Fitting a nanobody to the endoribonuclease YoeB

How does a binder grip a surface where greasy side chains lie among charged ones? That is the problem at this largely helical site on YoeB, an endoribonuclease from Cyanobacteriota. Covering hydrophobic groups is favorable, but stripping water from nearby charges is costly unless they find new partners. Every structure and every effect on binding described here is computed, not measured.

The target sequence is MPKGKKRKNKKQPPSSESNQPSSYSLAPVFHEQFKEDLRWWAANNQKIYDKVFDLIEDILDGDPFTGKGHPEPLKYMNYSGVWSRRIDQEHRIVYRVHNQKIHFLQGRYHY

The starting nanobody is QVQLVESGGGLVQPGRSLRLSCAASGYDLSRQMMAWYRQAPGKQRELVASILTSGSTYYADSVKGRFTISRDNGKNTVYLQMNSLKPEDTAVYYCNVVFEDYWGQGTQVTVSS

Co-folded model of the target and the binder:
Amino acid sequence: MPKGKKRKNKKQPPSSESNQPSSYSLAPVFHEQFKEDLRWWAANNQKIYDKVFDLIEDILDGDPFTGKGHPEPLKYMNYSGVWSRRIDQEHRIVYRVHNQKIHFLQGRYHY
Amino acid sequence: QVQLVESGGGLVQPGRSLRLSCAASGYDLSRQMMAWYRQAPGKQRELVASILTSGSTYYADSVKGRFTISRDNGKNTVYLQMNSLKPEDTAVYYCNVVFEDYWGQGTQVTVSS
Repeated sequence: MPKGKKRKNKKQPPSSESNQPSSYSLAPVFHEQFKEDLRWWAANNQKIYDKVFDLIEDILDGDPFTGKGHPEPLKYMNYSGVWSRRIDQEHRIVYRVHNQKIHFLQGRYHY
Repeated sequence: QVQLVESGGGLVQPGRSLRLSCAASGYDLSRQMMAWYRQAPGKQRELVASILTSGSTYYADSVKGRFTISRDNGKNTVYLQMNSLKPEDTAVYYCNVVFEDYWGQGTQVTVSS
């Protein structure tokens, strides 16, 4: 079997150049439900508020598909690119990576 | 009583610089995502820059390389350094606590010869 030119590039996902900048490159969009959830945490549980904010910053500063909180893709209706990060046993951050934006959809309850 | 007070706006010639300040009272900005928005007459309000608690920043393409957002938590203040100003930067500039919907009253920046 002749060894043709193997393209090793097929394994790469559509690559953004993964620079580690001091700035985040995808524009965040915070949906109203997410902001209400974050305010609820601020009023009712400061430690979870801090955890949620830490996860937001991990999503924005890093790779939105890897990192803290056990990133997990979600099947959600007809939407693609929907993911979650675990806050605790009962609560998740739900976000969507779409069209060079990160949409933060929900920050309370299990989705 | 949470108040955000923007200052530092004014009328300047193209190519000059201004530094905007946003000072908060009644609210601690140090654990908040902060943003600067601007709105020109007849246009929608647009995000100019934002800064996370970690210090990481975002800039709109139209201002990248010319504007710098920063914060001084000891003074409970957020800044926008605006260099190489262009007439297109003419707008009212607003400071915003992203998750709380707290907004200042705005400060006018006019870039004109």

Numbering runs sequentially along each chain, without an antibody scheme. All mutations are in the binder, and each mutant is made from the running best and compared with it.

Is Ser54His predicted to retain less affinity than the starting design? Yes, it retains less. Ser54, in the binder's CDR2 loop, hydrogen-bonds to target Asp61. The mutant has no reliable modelled pose, so we can only infer that histidine replaces that bond poorly in these surroundings.

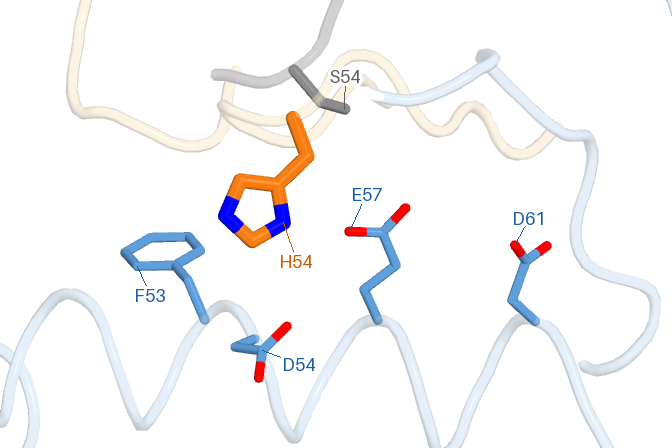
Ser54His near target Glu57 and Asp61, with the old side chain gray, the new one orange and target residues blue. These views use one predicted model apiece and draw its polar contacts as dashes; only those that persist from model to model count as bonds in the text.

Does Arg31Tyr + Gln32His + Leu52Lys + Ser54Glu bring about stronger predicted binding? No, binding weakens greatly. The original residues supply a salt bridge to target Asp50, hydrogen bonds to Tyr49 and Asp61, and packing against Tyr24, Glu57 and Leu60. With all these disturbed and no dependable pose, no single mutation can be blamed.

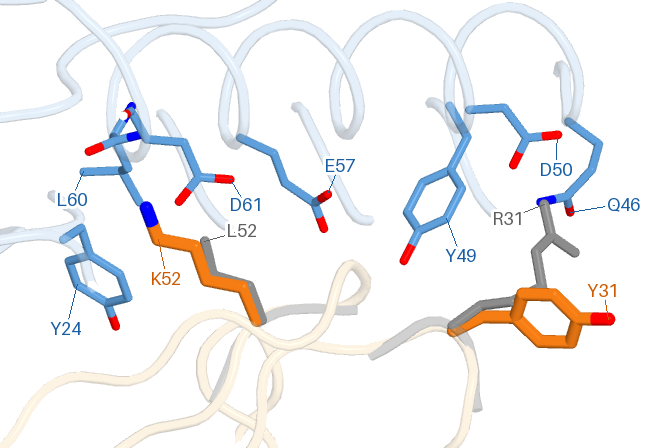
Leu52Lys and Arg31Tyr laid onto the earlier pose, near target Tyr24, Asp50 and Leu60.

Does Ser56Glu send predicted binding up, down or nowhere? Far down. This CDR2 serine also hydrogen-bonds to target Asp61. The new geometry is uncertain, but a carboxylate in place of the hydroxyl would probably repel the aspartate.

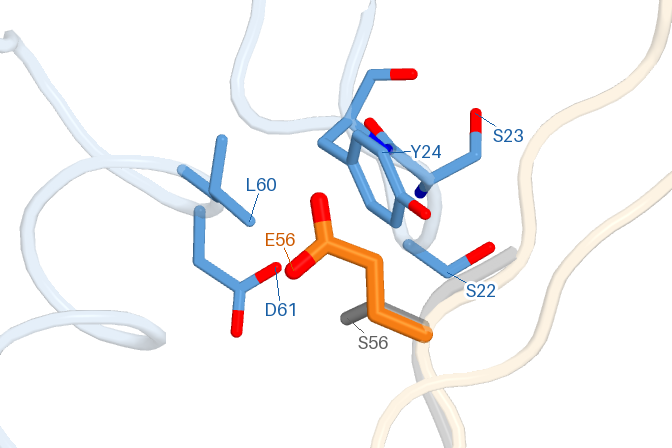
Ser56Glu laid onto the earlier pose, near target Tyr24, Leu60 and Asp61.

Would ordering Ser54Thr be expected to give me a better binder? No, a worse one. Threonine keeps a hydroxyl that could reach target Asp61. Its extra methyl may hinder that approach, though the model is too unsure to show it.

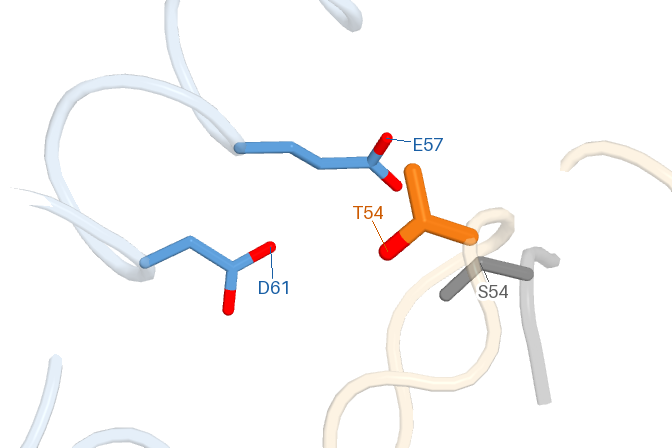
Ser54Thr beside target Glu57 and Asp61.

Does Arg31Ile sacrifice predicted binding strength? Yes, a great deal. Arg31, in CDR1, forms a salt bridge with target Asp50, which isoleucine cannot do. No trustworthy pose emerges, but losing that charge pair is the likely cause.

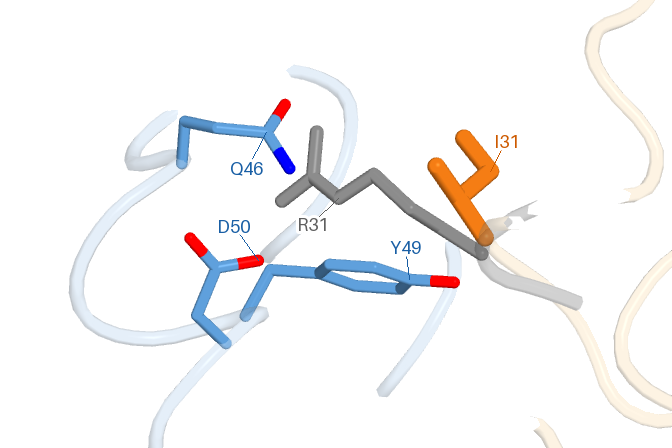
Arg31Ile laid onto the earlier pose, near target Gln46, Tyr49 and Asp50.

Does Leu29Ile + Ser54Gly + Ser56Thr + Glu100Arg help or hurt in the prediction? It hurts badly. Binder Leu29 has no steady contact and Glu100 only grazes target Arg39, while both serines bond to Asp61. Altering those bonds or bringing arginine near arginine could be responsible, but the placement is unresolved.

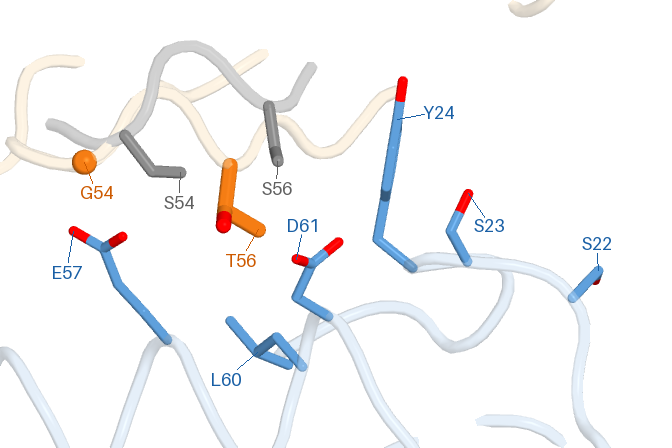
Ser56Thr and Ser54Gly near target Tyr24, Glu57 and Asp61.

Is Met33Ile expected to retain less affinity than the running best? Yes, less. Met33, in CDR1, rests against target Phe30. Isoleucine is also hydrophobic, so its shorter, branched shape may be the trouble, although no firm pose confirms this.

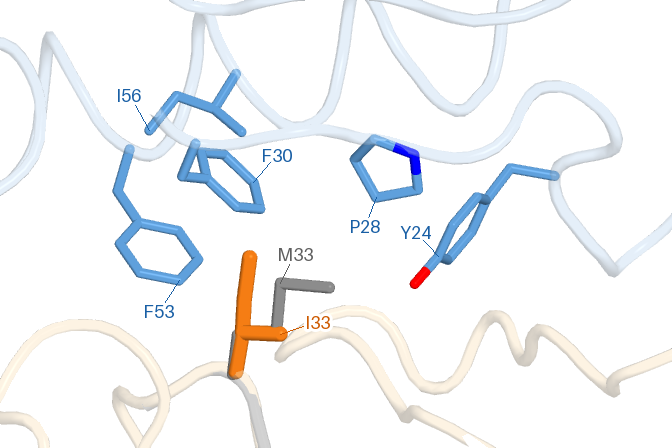
Met33Ile laid onto the earlier pose, near target Phe30 and Phe53.

Does Leu29Ile + Gln32His + Ser54Gly + Gly55Asp strengthen modelled binding? No, it weakens sharply. Binder Gln32 and Ser54 hydrogen-bond to target Tyr49 and Asp61, whereas Leu29 and Gly55 touch little or nothing. The mutant risks both bonds and adds an acid near an acidic helix, but its uncertain pose leaves the cause open.

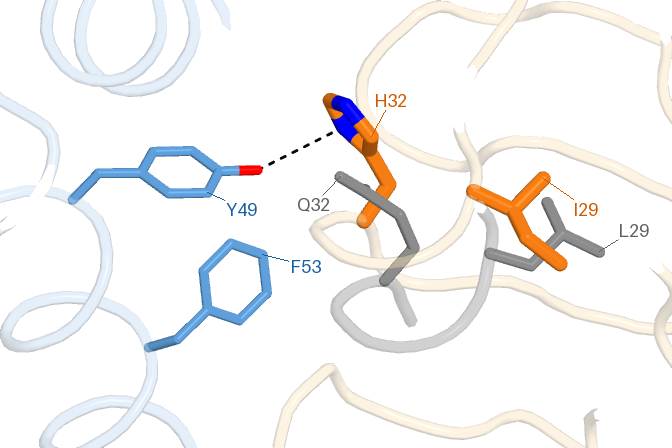
Gln32His and Leu29Ile, with target Tyr49 and Phe53.

Which way does Leu52Phe + Ser54Gly + Tyr58Leu + Phe99Leu move predicted binding? Down. Binder Leu52 and Tyr58 both lean on target Tyr24, Ser54 bonds to Asp61, and Phe99 in CDR3 nestles among Phe30, Leu38, Phe53 and Ile56. The mutant cannot be placed with confidence, and the four effects cannot be separated.

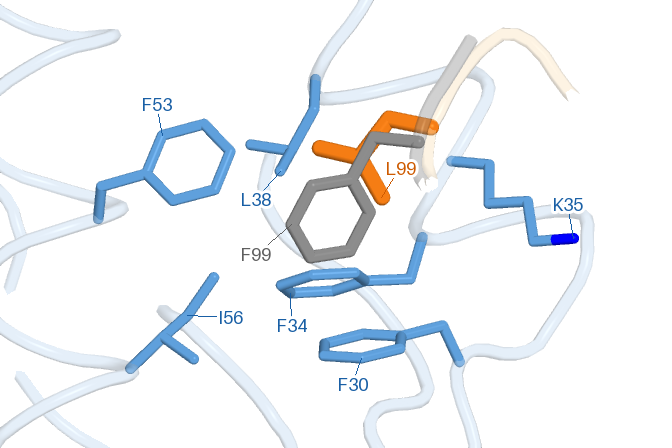
Phe99Leu among target Phe30, Leu38, Phe53 and Ile56.

Would ordering Met33Glu get me a better binder, as modelled? No, a much worse one. It puts a charge where methionine meets the ring of target Phe30. The pose is unsettled, but burying a carboxylate there would plausibly be expensive.

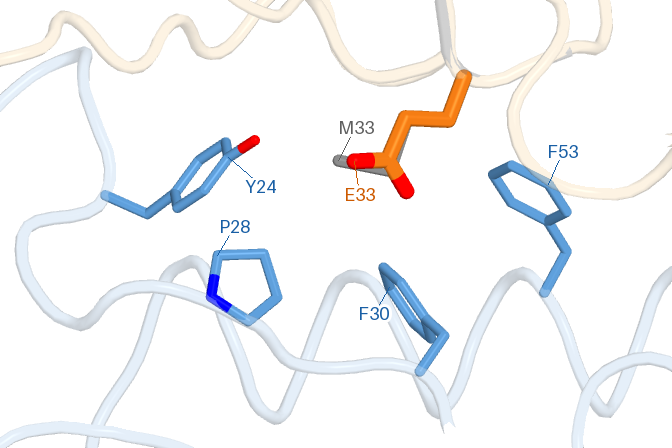
Met33Glu laid onto the earlier pose, near target Phe30 and Phe53.

Is Ser56Leu predicted to sacrifice binding strength? No, strength improves, and this becomes the running best. Leucine trades the hydrogen bond to target Asp61 for packing against Tyr24, Glu57, Leu60 and Asp61, suggesting that covering this patch is worth more than the bond.

The neighbors adjust too. Binder Ser54 now bonds to target Glu57, Phe99 exchanges Ile56 for Lys35, and Glu100 settles against Arg39. Binder Thr53 loses its contact with target Phe53 and its backbone bond to Glu57.

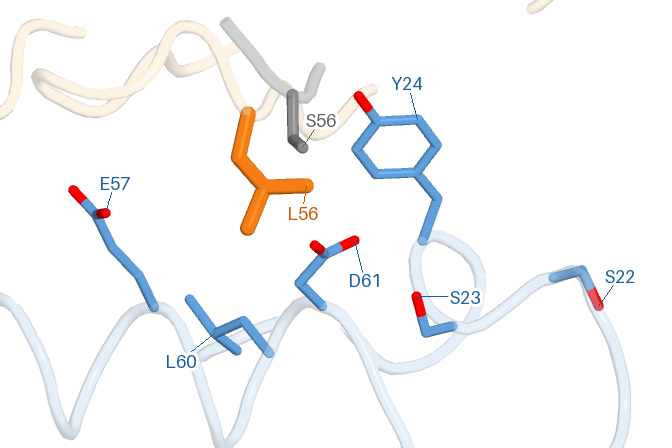
Ser56Leu beside target Tyr24, Glu57, Leu60 and Asp61.

Does Met33Gln help or hurt modelled binding? It hurts greatly. In the running best, Met33 touches both Phe30 and Phe53 of the target. Glutamine is similar in length but polar, and gives no convincing pose. Taken with isoleucine and glutamate, it suggests that this position needs both flexible reach and a nonpolar surface.

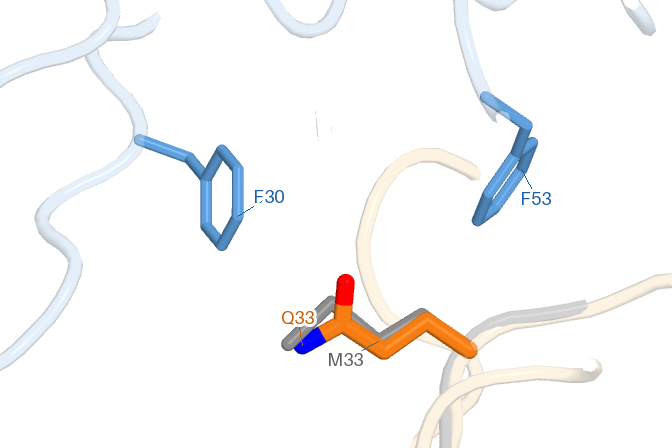
Met33Gln laid onto the earlier pose, near target Phe30 and Phe53.

Does Leu52Phe + Ser54His + Tyr58Leu + Phe99Val retain less predicted affinity? No, it holds more, and all four mutations are carried forward. Binder Phe52 keeps leucine's contacts with target Glu57 and Leu60 and extends to Phe30, Phe53 and Ile56. The smaller Val99 withdraws from Phe30 and Phe53 but touches Leu38 and Arg39, keeping the backbone bond to Arg39. One ring seems to take over the aromatic patch from another.

Binder His54 keeps serine's bonds to target Glu57 while also lying along Asp50, Phe53 and Asp54, and Leu58 retains Pro28 but lets go of Ala27. Binder Thr53 regains its lost contacts, and the Leu56 backbone bonds to Glu57. No one mutation can claim the gain. Ser54His alone lowered predicted binding earlier, so its surroundings appear to matter.

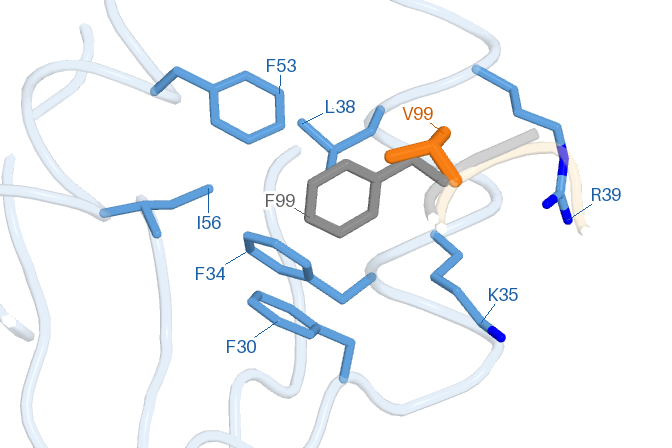
Phe99Val near target Phe30, Leu38, Arg39 and Phe53.

Does Thr53Val bring about stronger computed binding? Yes, much stronger, and it joins the running best. Swapping a hydroxyl for a methyl removes a side-chain hydrogen bond to target Glu57, keeps the backbone bond, and extends packing from target Phe53 to Tyr49. A fully nonpolar group probably suits these rings better.

Binder His54 meanwhile trades its side-chain bond to target Glu57 for one to the Asp50 backbone. Binder Asp101 loses both a salt bridge with target Lys35 and an unfavorable closeness to Glu32.

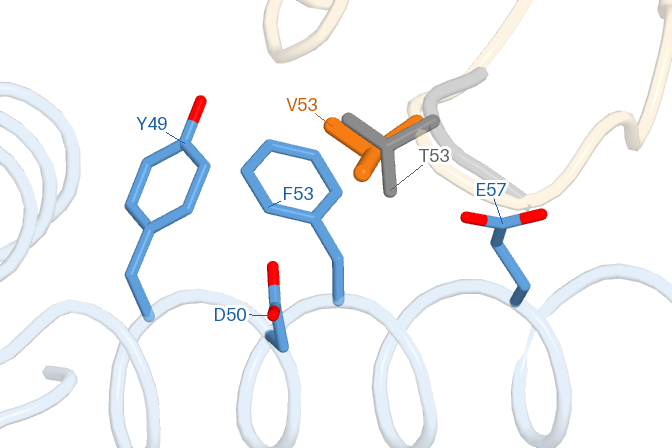
Thr53Val beside target Tyr49, Phe53 and Glu57.

Up, down or flat: what does Gln32Val + Phe52Val + Val53Arg + Leu56Lys do to predicted binding? Down, steeply. Binder Gln32 now only brushes target Tyr49, but the other three cover the surface from Tyr49 and Phe30 to Leu60. Shrinking the ring and charging two hydrophobic positions probably undoes that packing, though no reliable pose is available.

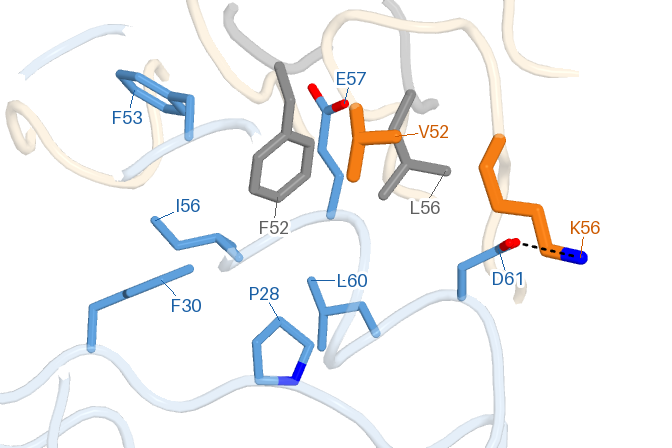
Phe52Val and Leu56Lys near target Phe30, Phe53, Leu60 and Asp61.

Should I expect a better binder from ordering His54Lys + Gly55Asp + Leu56Ser + Val99Phe? No, a far worse one, with a shifted pose. Binder Lys54 forms a salt bridge with target Asp54 and Ser56 hydrogen-bonds to Glu57, but the packing of histidine and leucine disappears. So do the backbone bonds from binder positions 53 through 56 to Glu57.

Binder Phe99 returns to target Phe30 while Phe52 loses it, hinting that the rings compete. Binder Val53 leaves Tyr49, and new contacts from binder Leu47 and Val98 evidently do not compensate.

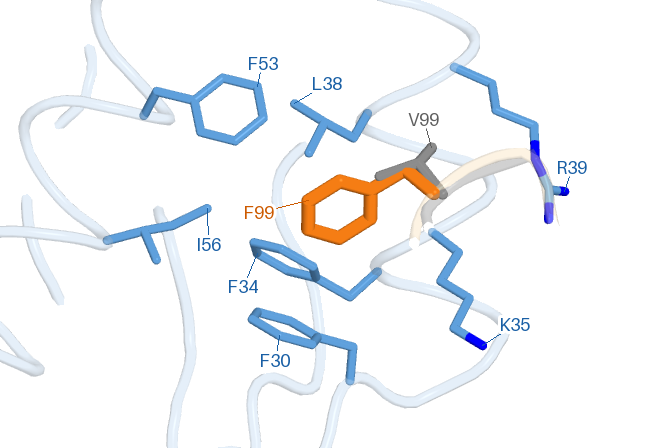
Val99Phe among target Phe30, Lys35, Leu38 and Phe53.

Does Asp28Thr + Gln32Glu + His54Gly + Leu56Lys sacrifice modelled binding strength? Yes, heavily. Binder positions 28 and 32 make little or no contact before or after. Lys56 keeps leucine's packing partners and adds a salt bridge to target Asp61, but Gly54 forfeits histidine's packing and its bond to Asp50. The pose shifts, and the backbones of binder positions 53, 55 and 56 release Glu57, which may outweigh the new charge pair.

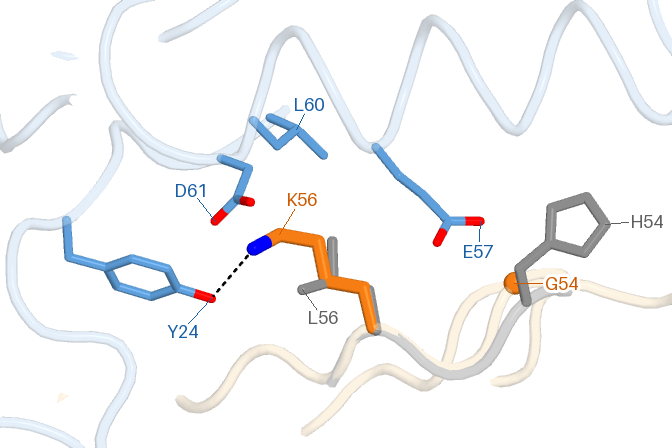
Leu56Lys and His54Gly near target Glu57, Leu60 and Asp61, with the old binder laid onto the new pose.

Is Gly55Pro predicted to help or hurt? It hurts severely. The backbone of binder Gly55 hydrogen-bonds to target Glu57, which proline hardly touches, and binder Val53 also loses Tyr49. Proline has no backbone NH to donate and restricts the turn, probably explaining both losses.

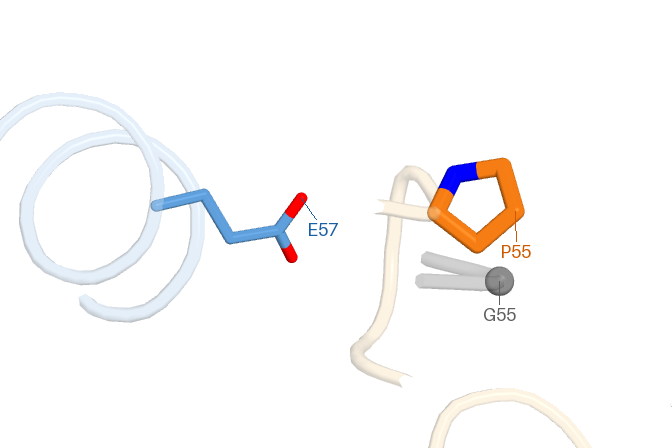
Gly55Pro beside target Glu57.

The overall best is Leu52Phe + Thr53Val + Ser54His + Ser56Leu + Tyr58Leu + Phe99Val. It has a confidently modelled interface and is predicted to bind far better than the start.

Its sequence is QVQLVESGGGLVQPGRSLRLSCAASGYDLSRQMMAWYRQAPGKQRELVASIFVHGLTLYADSVKGRFTISRDNGKNTVYLQMNSLKPEDTAVYYCNVVVEDYWGQGTQVTVSS

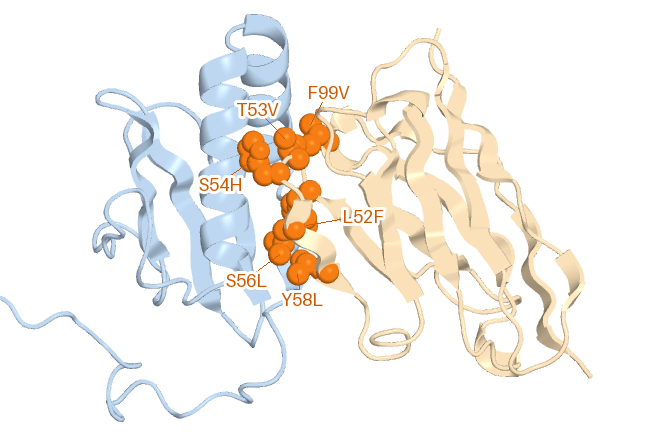
The final complex, with the target pale blue, the binder pale orange and side chains that differ from the start as orange spheres.

What does this target want from a binder? The predictions favor a CDR2 that covers hydrophobic surface with its side chains while its backbone, from positions 53 through 56, bonds to target Glu57. That means an aromatic ring at binder position 52 for target Phe30, Phe53 and Ile56, a small nonpolar group at 53 for Tyr49 and Phe53, glycine at 55, and leucine at 56 for Leu60. In this setting histidine suits 54, with leucine at 58 against target Pro28.

Beyond CDR2, they favor binder Arg31 paired with target Asp50, a flexible Met33 against the two phenylalanines, and, alongside Phe52, a compact Val99 by target Leu38 and Arg39. They disfavor losing the charge at binder position 31, polar or branched replacements at 33, proline at 55 and an acid at 56. Although the site is rich in acids, mutants that gain a salt bridge while giving up packing and backbone bonds are predicted to bind much less well.